Q: The target is deoxyguanosinetriphosphate triphosphohydrolase from Escherichia coli: MFSHPDVEQLELQGYRVISGLLEIYRPLLSLSLSDFTELVEKERVKRFPIESRLFHKLSTRHRLAYVEAVSKLPSDSPEFPLWEYYYRCRLLQDYISGMTDLYAWDEYRRLMAVEQ

The starting binder is a nanobody, numbered sequentially along its chain: DVQLVESGGGLVQPGGSLRLSCAASGRTFSYLKMGWFRQAPGKAREFVVAIDPVGDTPDAVSLEGRFTISRDNAKNTVYLQINSLRPEDTAVYYCASLRLFANGRSATESDVRYWGQGTLVTVSS

Computed backbone of the complex, before any changes:
Amino acid sequence: MFSHPDVEQLELQGYRVISGLLEIYRPLLSLSLSDFTELVEKERVKRFPIESRLFHKLSTRHRLAYVEAVSKLPSDSPEFPLWEYYYRCRLLQDYISGMTDLYAWDEYRRLMAVEQ
Amino acid sequence: DVQLVESGGGLVQPGGSLRLSCAASGRTFSYLKMGWFRQAPGKAREFVVAIDPVGDTPDAVSLEGRFTISRDNAKNTVYLQINSLRPEDTAVYYCASLRLFANGRSATESDVRYWGQGTLVTVSS
Repeated sequence: MFSHPDVEQLELQGYRVISGLLEIYRPLLSLSLSDFTELVEKERVKRFPIESRLFHKLSTRHRLAYVEAVSKLPSDSPEFPLWEYYYRCRLLQDYISGMTDLYAWDEYRRLMAVEQ
Repeated sequence: DVQLVESGGGLVQPGGSLRLSCAASGRTFSYLKMGWFRQAPGKAREFVVAIDPVGDTPDAVSLEGRFTISRDNAKNTVYLQINSLRPEDTAVYYCASLRLFANGRSATESDVRYWGQGTLVTVSS
């Protein structure tokens, strides 16, 4: 039932890395609907250089899933911004959760080094 | 930036058919909502039909089912099949890319990100 201390340490480090990745990618969640969808359409927007660099990290498969979901939403619905934001959150969550522990660890380290 | 180039316009008899093509540049084509607009002489440019980035279209086709949009993301190309042509369909037809959240049933020019140059379709009576 009890885990070995080294295993518990690795699990805690993995949890911190995933949480750290979510915080690093938060700028994509902070963009307005119009600005984020412009970024999706153009892949780079000079006004948002950090967000563009983060967006480039997302895989093509995850980006296409977001685009498919949002393009089918009724755009005249008052709930459209809520559903777009839900799918935007799903995009990040699915990308980060699809990483292996070693990949996530390496990516977190690279992103922290670039930002410093 | 995306560049759009239409082709396939021409002179057609009433009741005939045409297939317009729109070649797109760039690597973002598969993320773009695409559409067609048209402008008859002396009239405002009007929305015809749109297609989602992954190829789904609304069941309702524009103009009594006579206009059908399709896309081939591998070739970066959008098509407009125009059947049962009437003289009132005479217009310059424009390919356009739309904002992702544009309404695919009722888009306006304010929803357009990039315009093509247009291709003329003339239906002689």

A: All structures and binding effects here are computed, and none has been tested by experiment.

Q: Should I expect S30→Y, Y31→S and K33→P in the binder's CDR1 to boost binding?

A: No, expect a steep decline from the starting design, our reference. Y31 lies against the target's R63, L64 and V67, while S30 and K33 only graze the target. The mutant has no reliable pose. Losing the ring or bending the loop with proline could each be responsible.

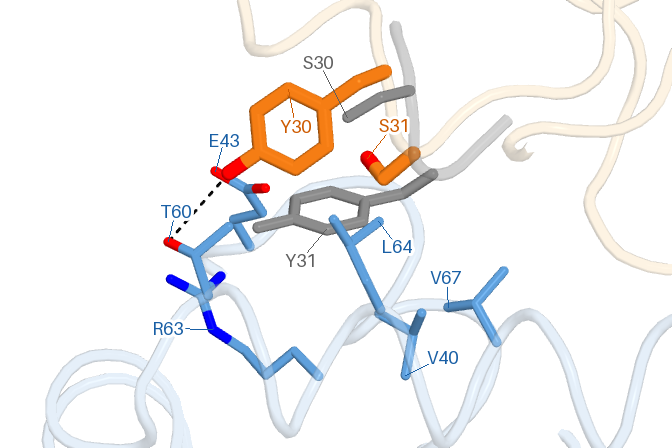
Y31→S and S30→Y near target R63, L64 and V67, with old side chains gray, new ones orange and target residues blue. In every panel, a dashed line is a polar contact in that particular model; the description keeps to bonds found in a majority of the models.

Q: Do S30→L, P53→D and Y114→D make the binder bind better?

A: No, it is predicted to bind far worse, with no convincing placement. P53 in CDR2 rests on the target's V67 and S71, where aspartate would put a charge beside a hydrophobic side chain. The other two positions make only glancing contact, but may contribute.

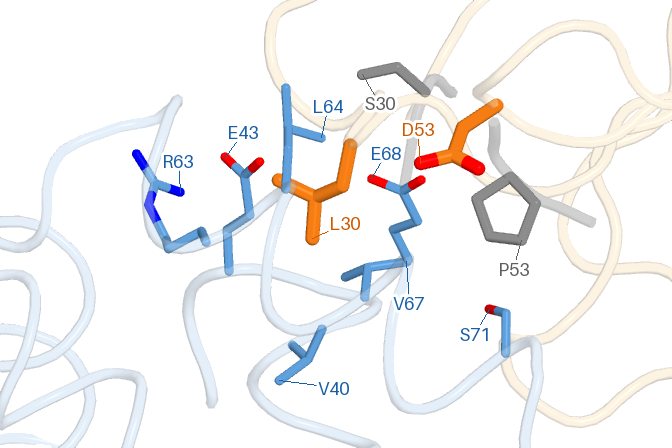
P53→D and S30→L near target L64, V67 and S71.

Q: Do Y31→M, K33→R and D56→T strengthen or weaken the complex?

A: Neither, by prediction, so the reference stays. M31 keeps tyrosine's contacts with the target's R63, L64 and V67 and adds T60, suggesting that a long, flexible hydrophobic side chain can substitute for the ring. R33 and T56 make no lasting contact.

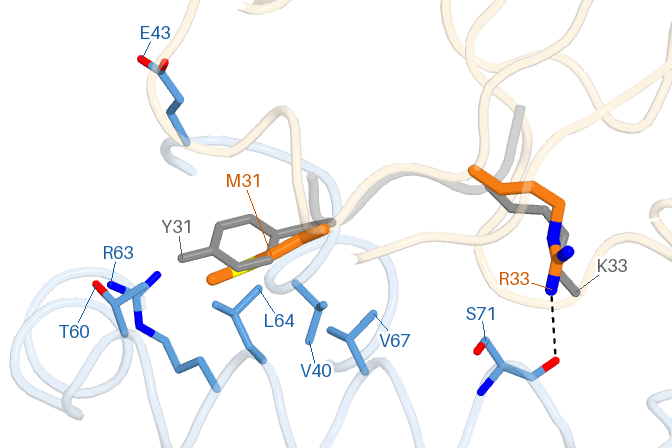
Y31→M and K33→R near target T60, R63, L64, V67 and S71.

Q: Is the variant with D52→M and Y114→D a stronger binder than the reference?

A: No, it is modelled as weaker, and its pose is uncertain. D52 in CDR2 sits against the target's S71, and Y114 in CDR3 brushes K42. These modest contacts don't reveal which substitution costs more.

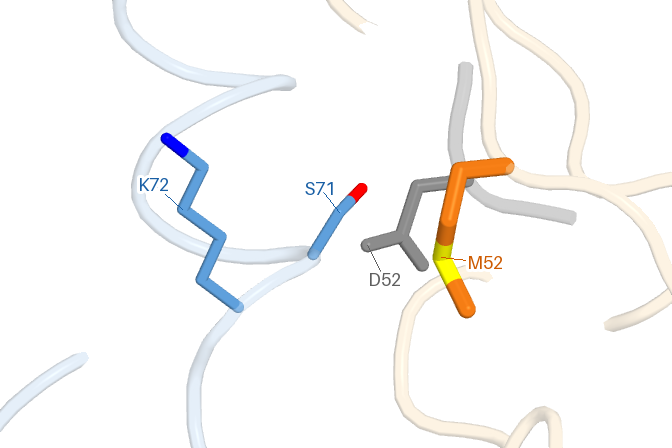
D52→M near target S71 and K72.

Q: Should I expect a boost from Y31→F and T108→S?

A: Yes, a boost is likely, and this becomes the reference. F31 meets the same target residues as tyrosine, R63, L64 and V67, and dropping the hydroxyl may suit that largely nonpolar surface. Position 108 in CDR3 stays off the target, though its effect can't be separated. The binder's F101 loses a backbone hydrogen bond to target S75.

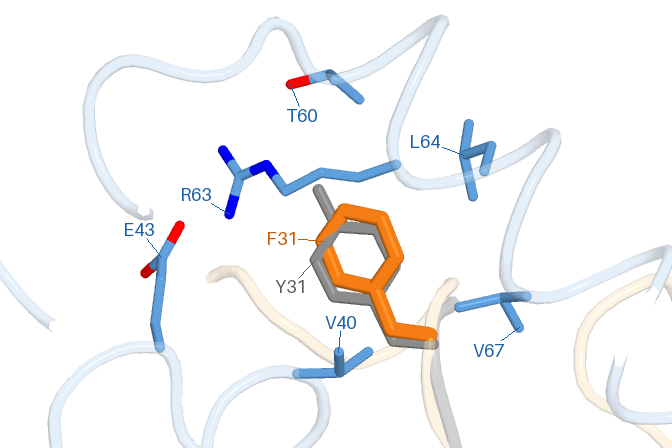
Y31→F near target R63, L64 and V67.

Q: Does adding S30→E, N103→P and Y114→P improve binding?

A: Yes, predicted binding goes up, and all three carry forward. E30 settles against the target's L64, which serine only grazed. P103 gives up asparagine's hydrogen bond to target D76, and P114 makes no stable contact. The binder's F101 gains target Y66 and V70, while F31 loses V67 and L100 loses V70. The prolines may steady CDR3, but no substitution can be credited alone.

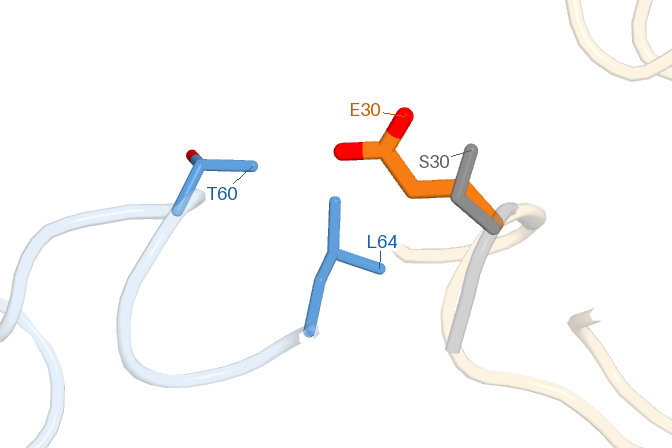
S30→E near target T60 and L64.

Q: Do T28→E, L32→R and F101→M strengthen or weaken the complex?

A: They weaken it greatly in the model, leaving no dependable pose. In CDR1, T28 hydrogen-bonds to the backbone of the target's E41, and L32 leans on that same residue. F101 in CDR3 nestles among target T37, Y66, V70 and F80. Two new charges and a lost ring probably disturb several anchors at once.

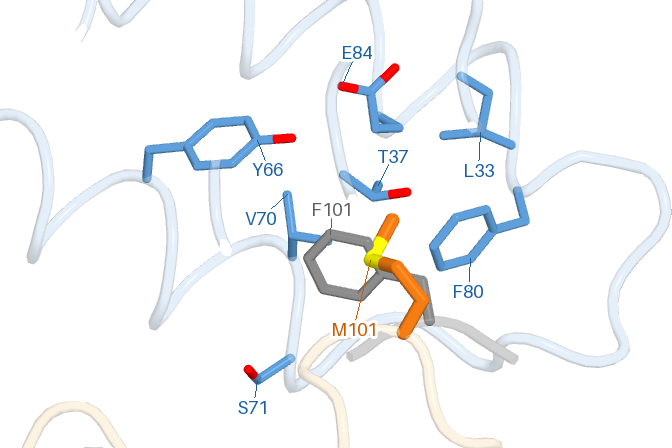
F101→M near target T37, Y66, V70 and F80.

Q: Is the variant with F31→H and L32→F stronger than the reference?

A: No, it is predicted to be far weaker, with no clear docking position. Histidine brings a more polar ring to where F31 meets the target's T60, R63 and L64, and phenylalanine may fit poorly in leucine's place against E41.

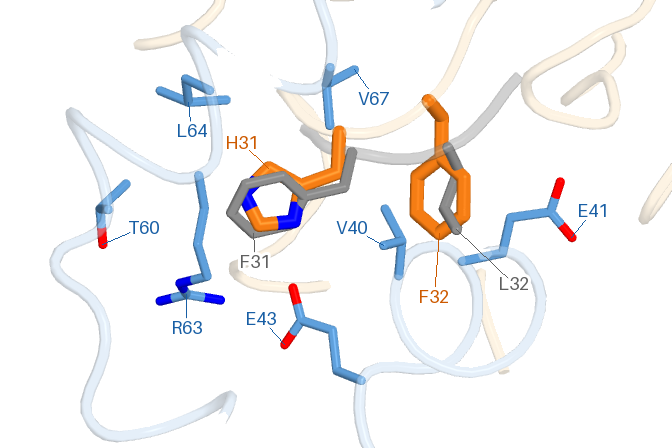
F31→H and L32→F near target E41, T60, R63 and L64.

Q: Should I expect T28→D, F31→N and R99→I to help binding?

A: No, expect a large decline, and the model can't place this mutant confidently. Aspartate removes the hydroxyl of T28 and puts a negative charge near the target's E41, while asparagine offers little of F31's hydrophobic surface. R99 in CDR3 only skims target S34 and E41, so its share is unclear.

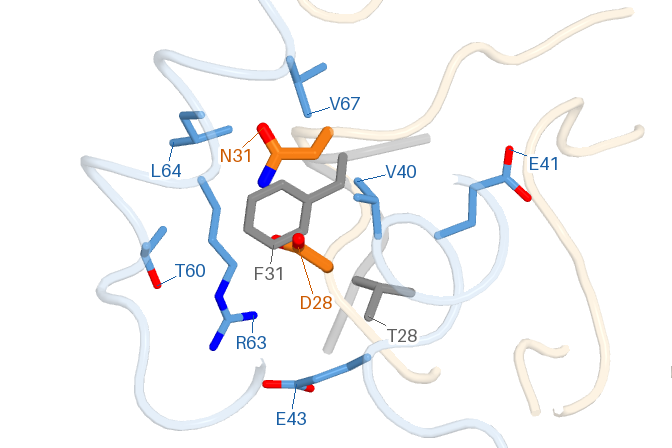
F31→N and T28→D laid onto the reference pose, near target E41, R63 and L64.

Q: Do the substitutions F31→L and L32→I make it bind better?

A: No, computed binding is far worse. L31 keeps the target's R63 and L64 but loses T60, and I32 no longer holds against E41. The binder's T28 also loses its hydrogen bond to E41, and R27 its salt bridge to target E43. Even these conservative changes seem to loosen CDR1.

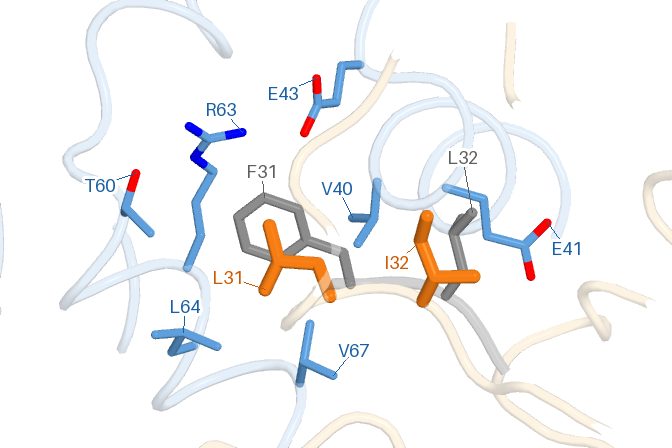
F31→L and L32→I near target E41, T60, R63 and L64.

Q: Does F31→L paired with G104→Y strengthen or weaken the complex?

A: It is predicted to weaken it sharply, and no trustworthy pose emerges. Besides the lost ring at 31, G104 in CDR3 makes a backbone hydrogen bond to the target's loop residue S75. Tyrosine may lack the room or backbone freedom to do the same.

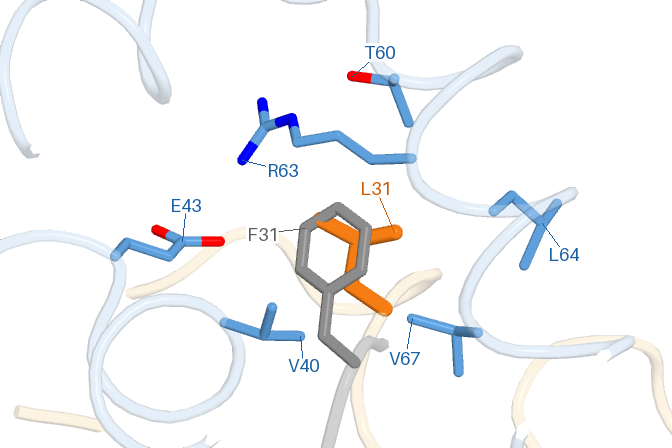
F31→L near target T60, R63 and L64.

Q: Is the variant with F31→V and L98→F a stronger binder?

A: No, it is modelled as weaker. V31 touches the target's R63, L64 and V67 but not T60, and F98 in CDR3 loses leucine's slight contact with E41. The binder's P53 loses target V67, while E30 and F101 gain contacts. This mixed picture doesn't clearly explain the drop.

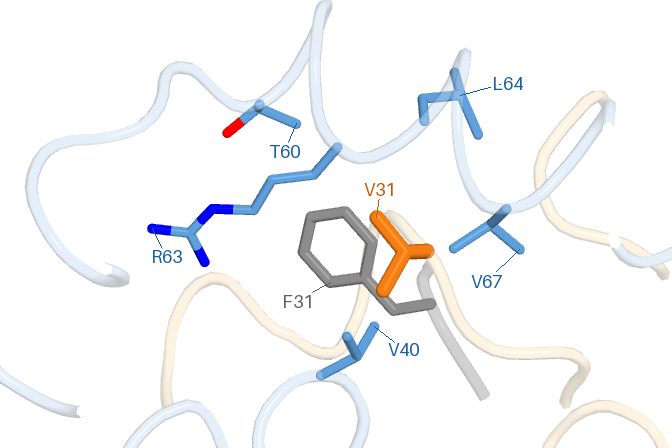
F31→V near target R63, L64 and V67.

Q: Should I expect M34→L and A107→I to boost binding?

A: Yes, a gain is likely, making this the new reference. Neither position has steady target contact before or after, so the effect is presumably indirect, perhaps through support of CDR1 and CDR3. The binder's F31 trades target T60 for V40, V54 gains S71, and R99 forms a hydrogen bond to S34, although F101 loses Y66.

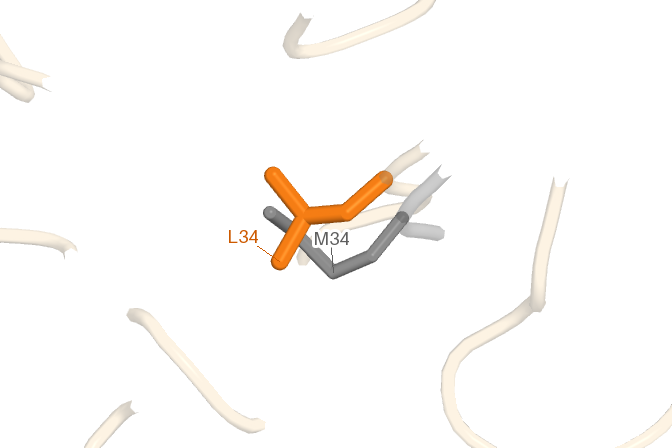
M34→L, with no target residue close enough to be drawn.

Q: Does it bind better with F31→L and P103→N?

A: No, it is predicted to bind worse, in a shifted pose. L31 misses the target's V40. In the reference, P103 lies on target L33 and F80, whereas asparagine touches S75 instead. The binder's T28 also slips from target E41 and K42 toward E43. Both substitutions give up hydrophobic contacts, which may let the binder slide.

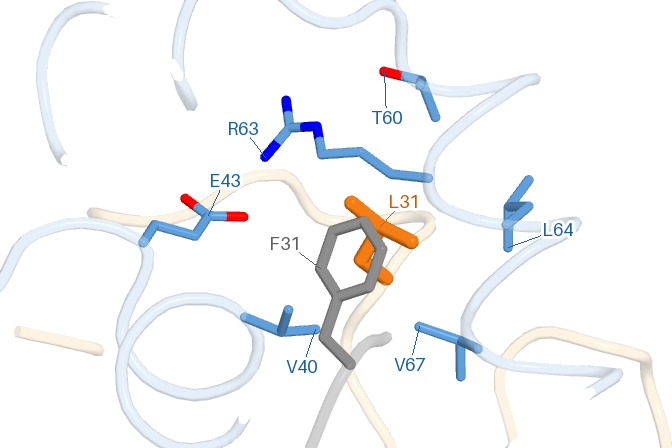
F31→L near target V40, R63 and L64.

Q: Do L32→A and L98→F strengthen or weaken the complex?

A: They weaken it greatly, by prediction. Both positions lose touch with the target's E41, alanine probably because it is too short. The newly gained contacts of the binder's F31, V54 and R99 disappear too, suggesting a disturbance across all three loops.

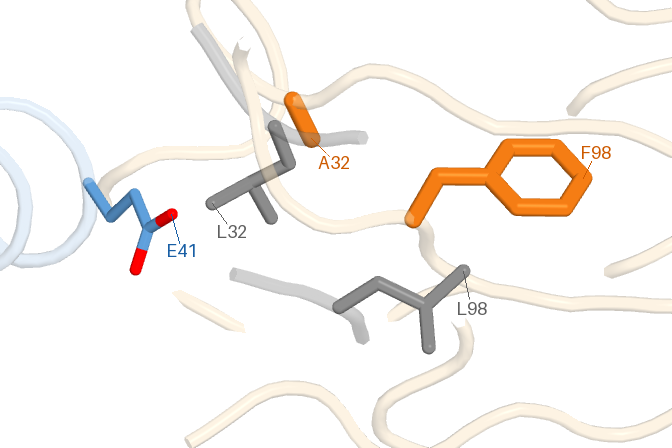
L32→A and L98→F near target E41.

Q: Is the variant with P53→A, R99→N and F101→I stronger than the reference?

A: No, it is modelled as far weaker, without a reliable pose. Each substitution shortens or shrinks a contacting side chain: P53 on the target's V67, R99 bonded to S34, and F101 against V70, S71 and F80. Any could matter.

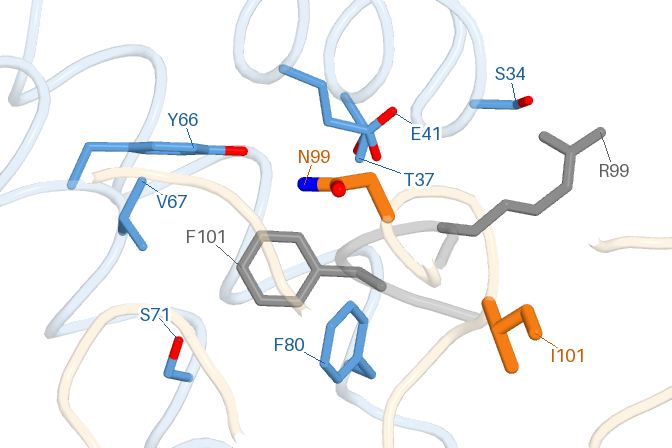
F101→I and R99→N laid onto the reference pose, near target S34, S71 and F80.

Q: Should I expect a boost from V54→A and F101→P?

A: No, expect a steep decline and an uncertain pose. Alanine trims V54, which rests on the target's E68 and S71. Proline removes the ring that reaches target V70 and F80 and may also bend CDR3.

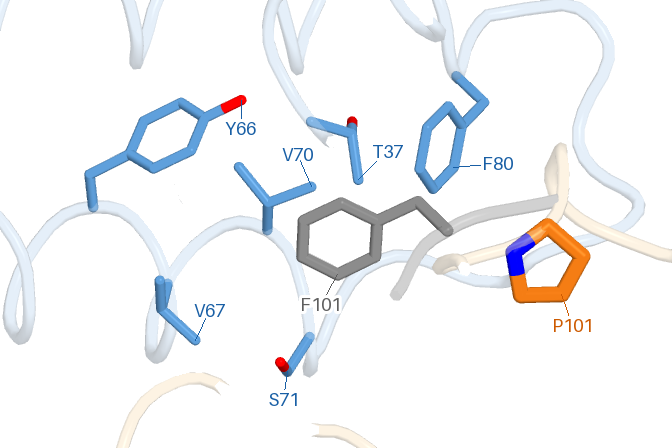
F101→P laid onto the reference pose, near target V70, S71 and F80.

Q: Do L98→F and L100→I make the binder bind better?

A: No, predicted binding is far worse, with no convincing placement. L100 fits among the target's T37, E41 and V67, and its backbone hydrogen-bonds to E41. Isoleucine branches closer to the backbone and might upset both, but L98→F also appears in two earlier weaker mutants.

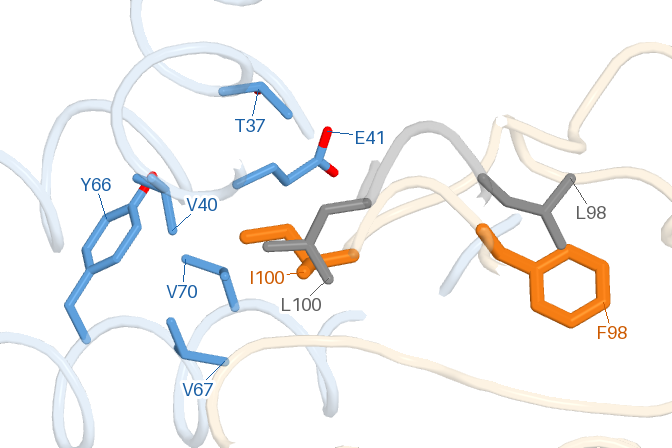
L100→I and L98→F near target T37, E41 and V67.

Q: Which design is best overall?

A: The one combining S30→E, Y31→F, M34→L, N103→P, A107→I, T108→S and Y114→P. It is predicted to bind far better than the start, with moderate confidence in the interface.

Its sequence is: DVQLVESGGGLVQPGGSLRLSCAASGRTFEFLKLGWFRQAPGKAREFVVAIDPVGDTPDAVSLEGRFTISRDNAKNTVYLQINSLRPEDTAVYYCASLRLFAPGRSISESDVRPWGQGTLVTVSS

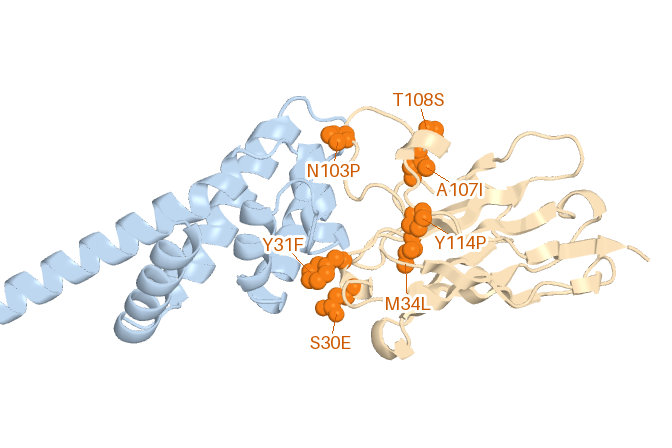
The final complex, with the target pale blue, the binder pale orange and side chains that differ from the start as orange spheres.

Q: What does this target want from a binder?

A: The predictions favor hydrophobic side chains against its helices: phenylalanine at binder position 31 on target V40, R63 and L64, leucine at 100 among T37, E41 and V67, and phenylalanine at 101 on V70, S71 and F80. The binder's P53, V54 and P103 extend that surface.

They also favor keeping the polar contacts around it. Target E41 is the hub, engaging the binder's T28, L32, L100 and R113. Binder R27 and R113 form salt bridges with target E43 and E38, R99 bonds to S34, and G104 meets the backbone of S75.

They disfavor small or polar residues at binder position 31, where leucine also fares poorly and methionine seems tolerated. They likewise disfavor acids at 28, phenylalanine at 98, and every tested replacement of L32, P53 or F101. Because substitutions always come in groups, these preferences for single positions remain inferences.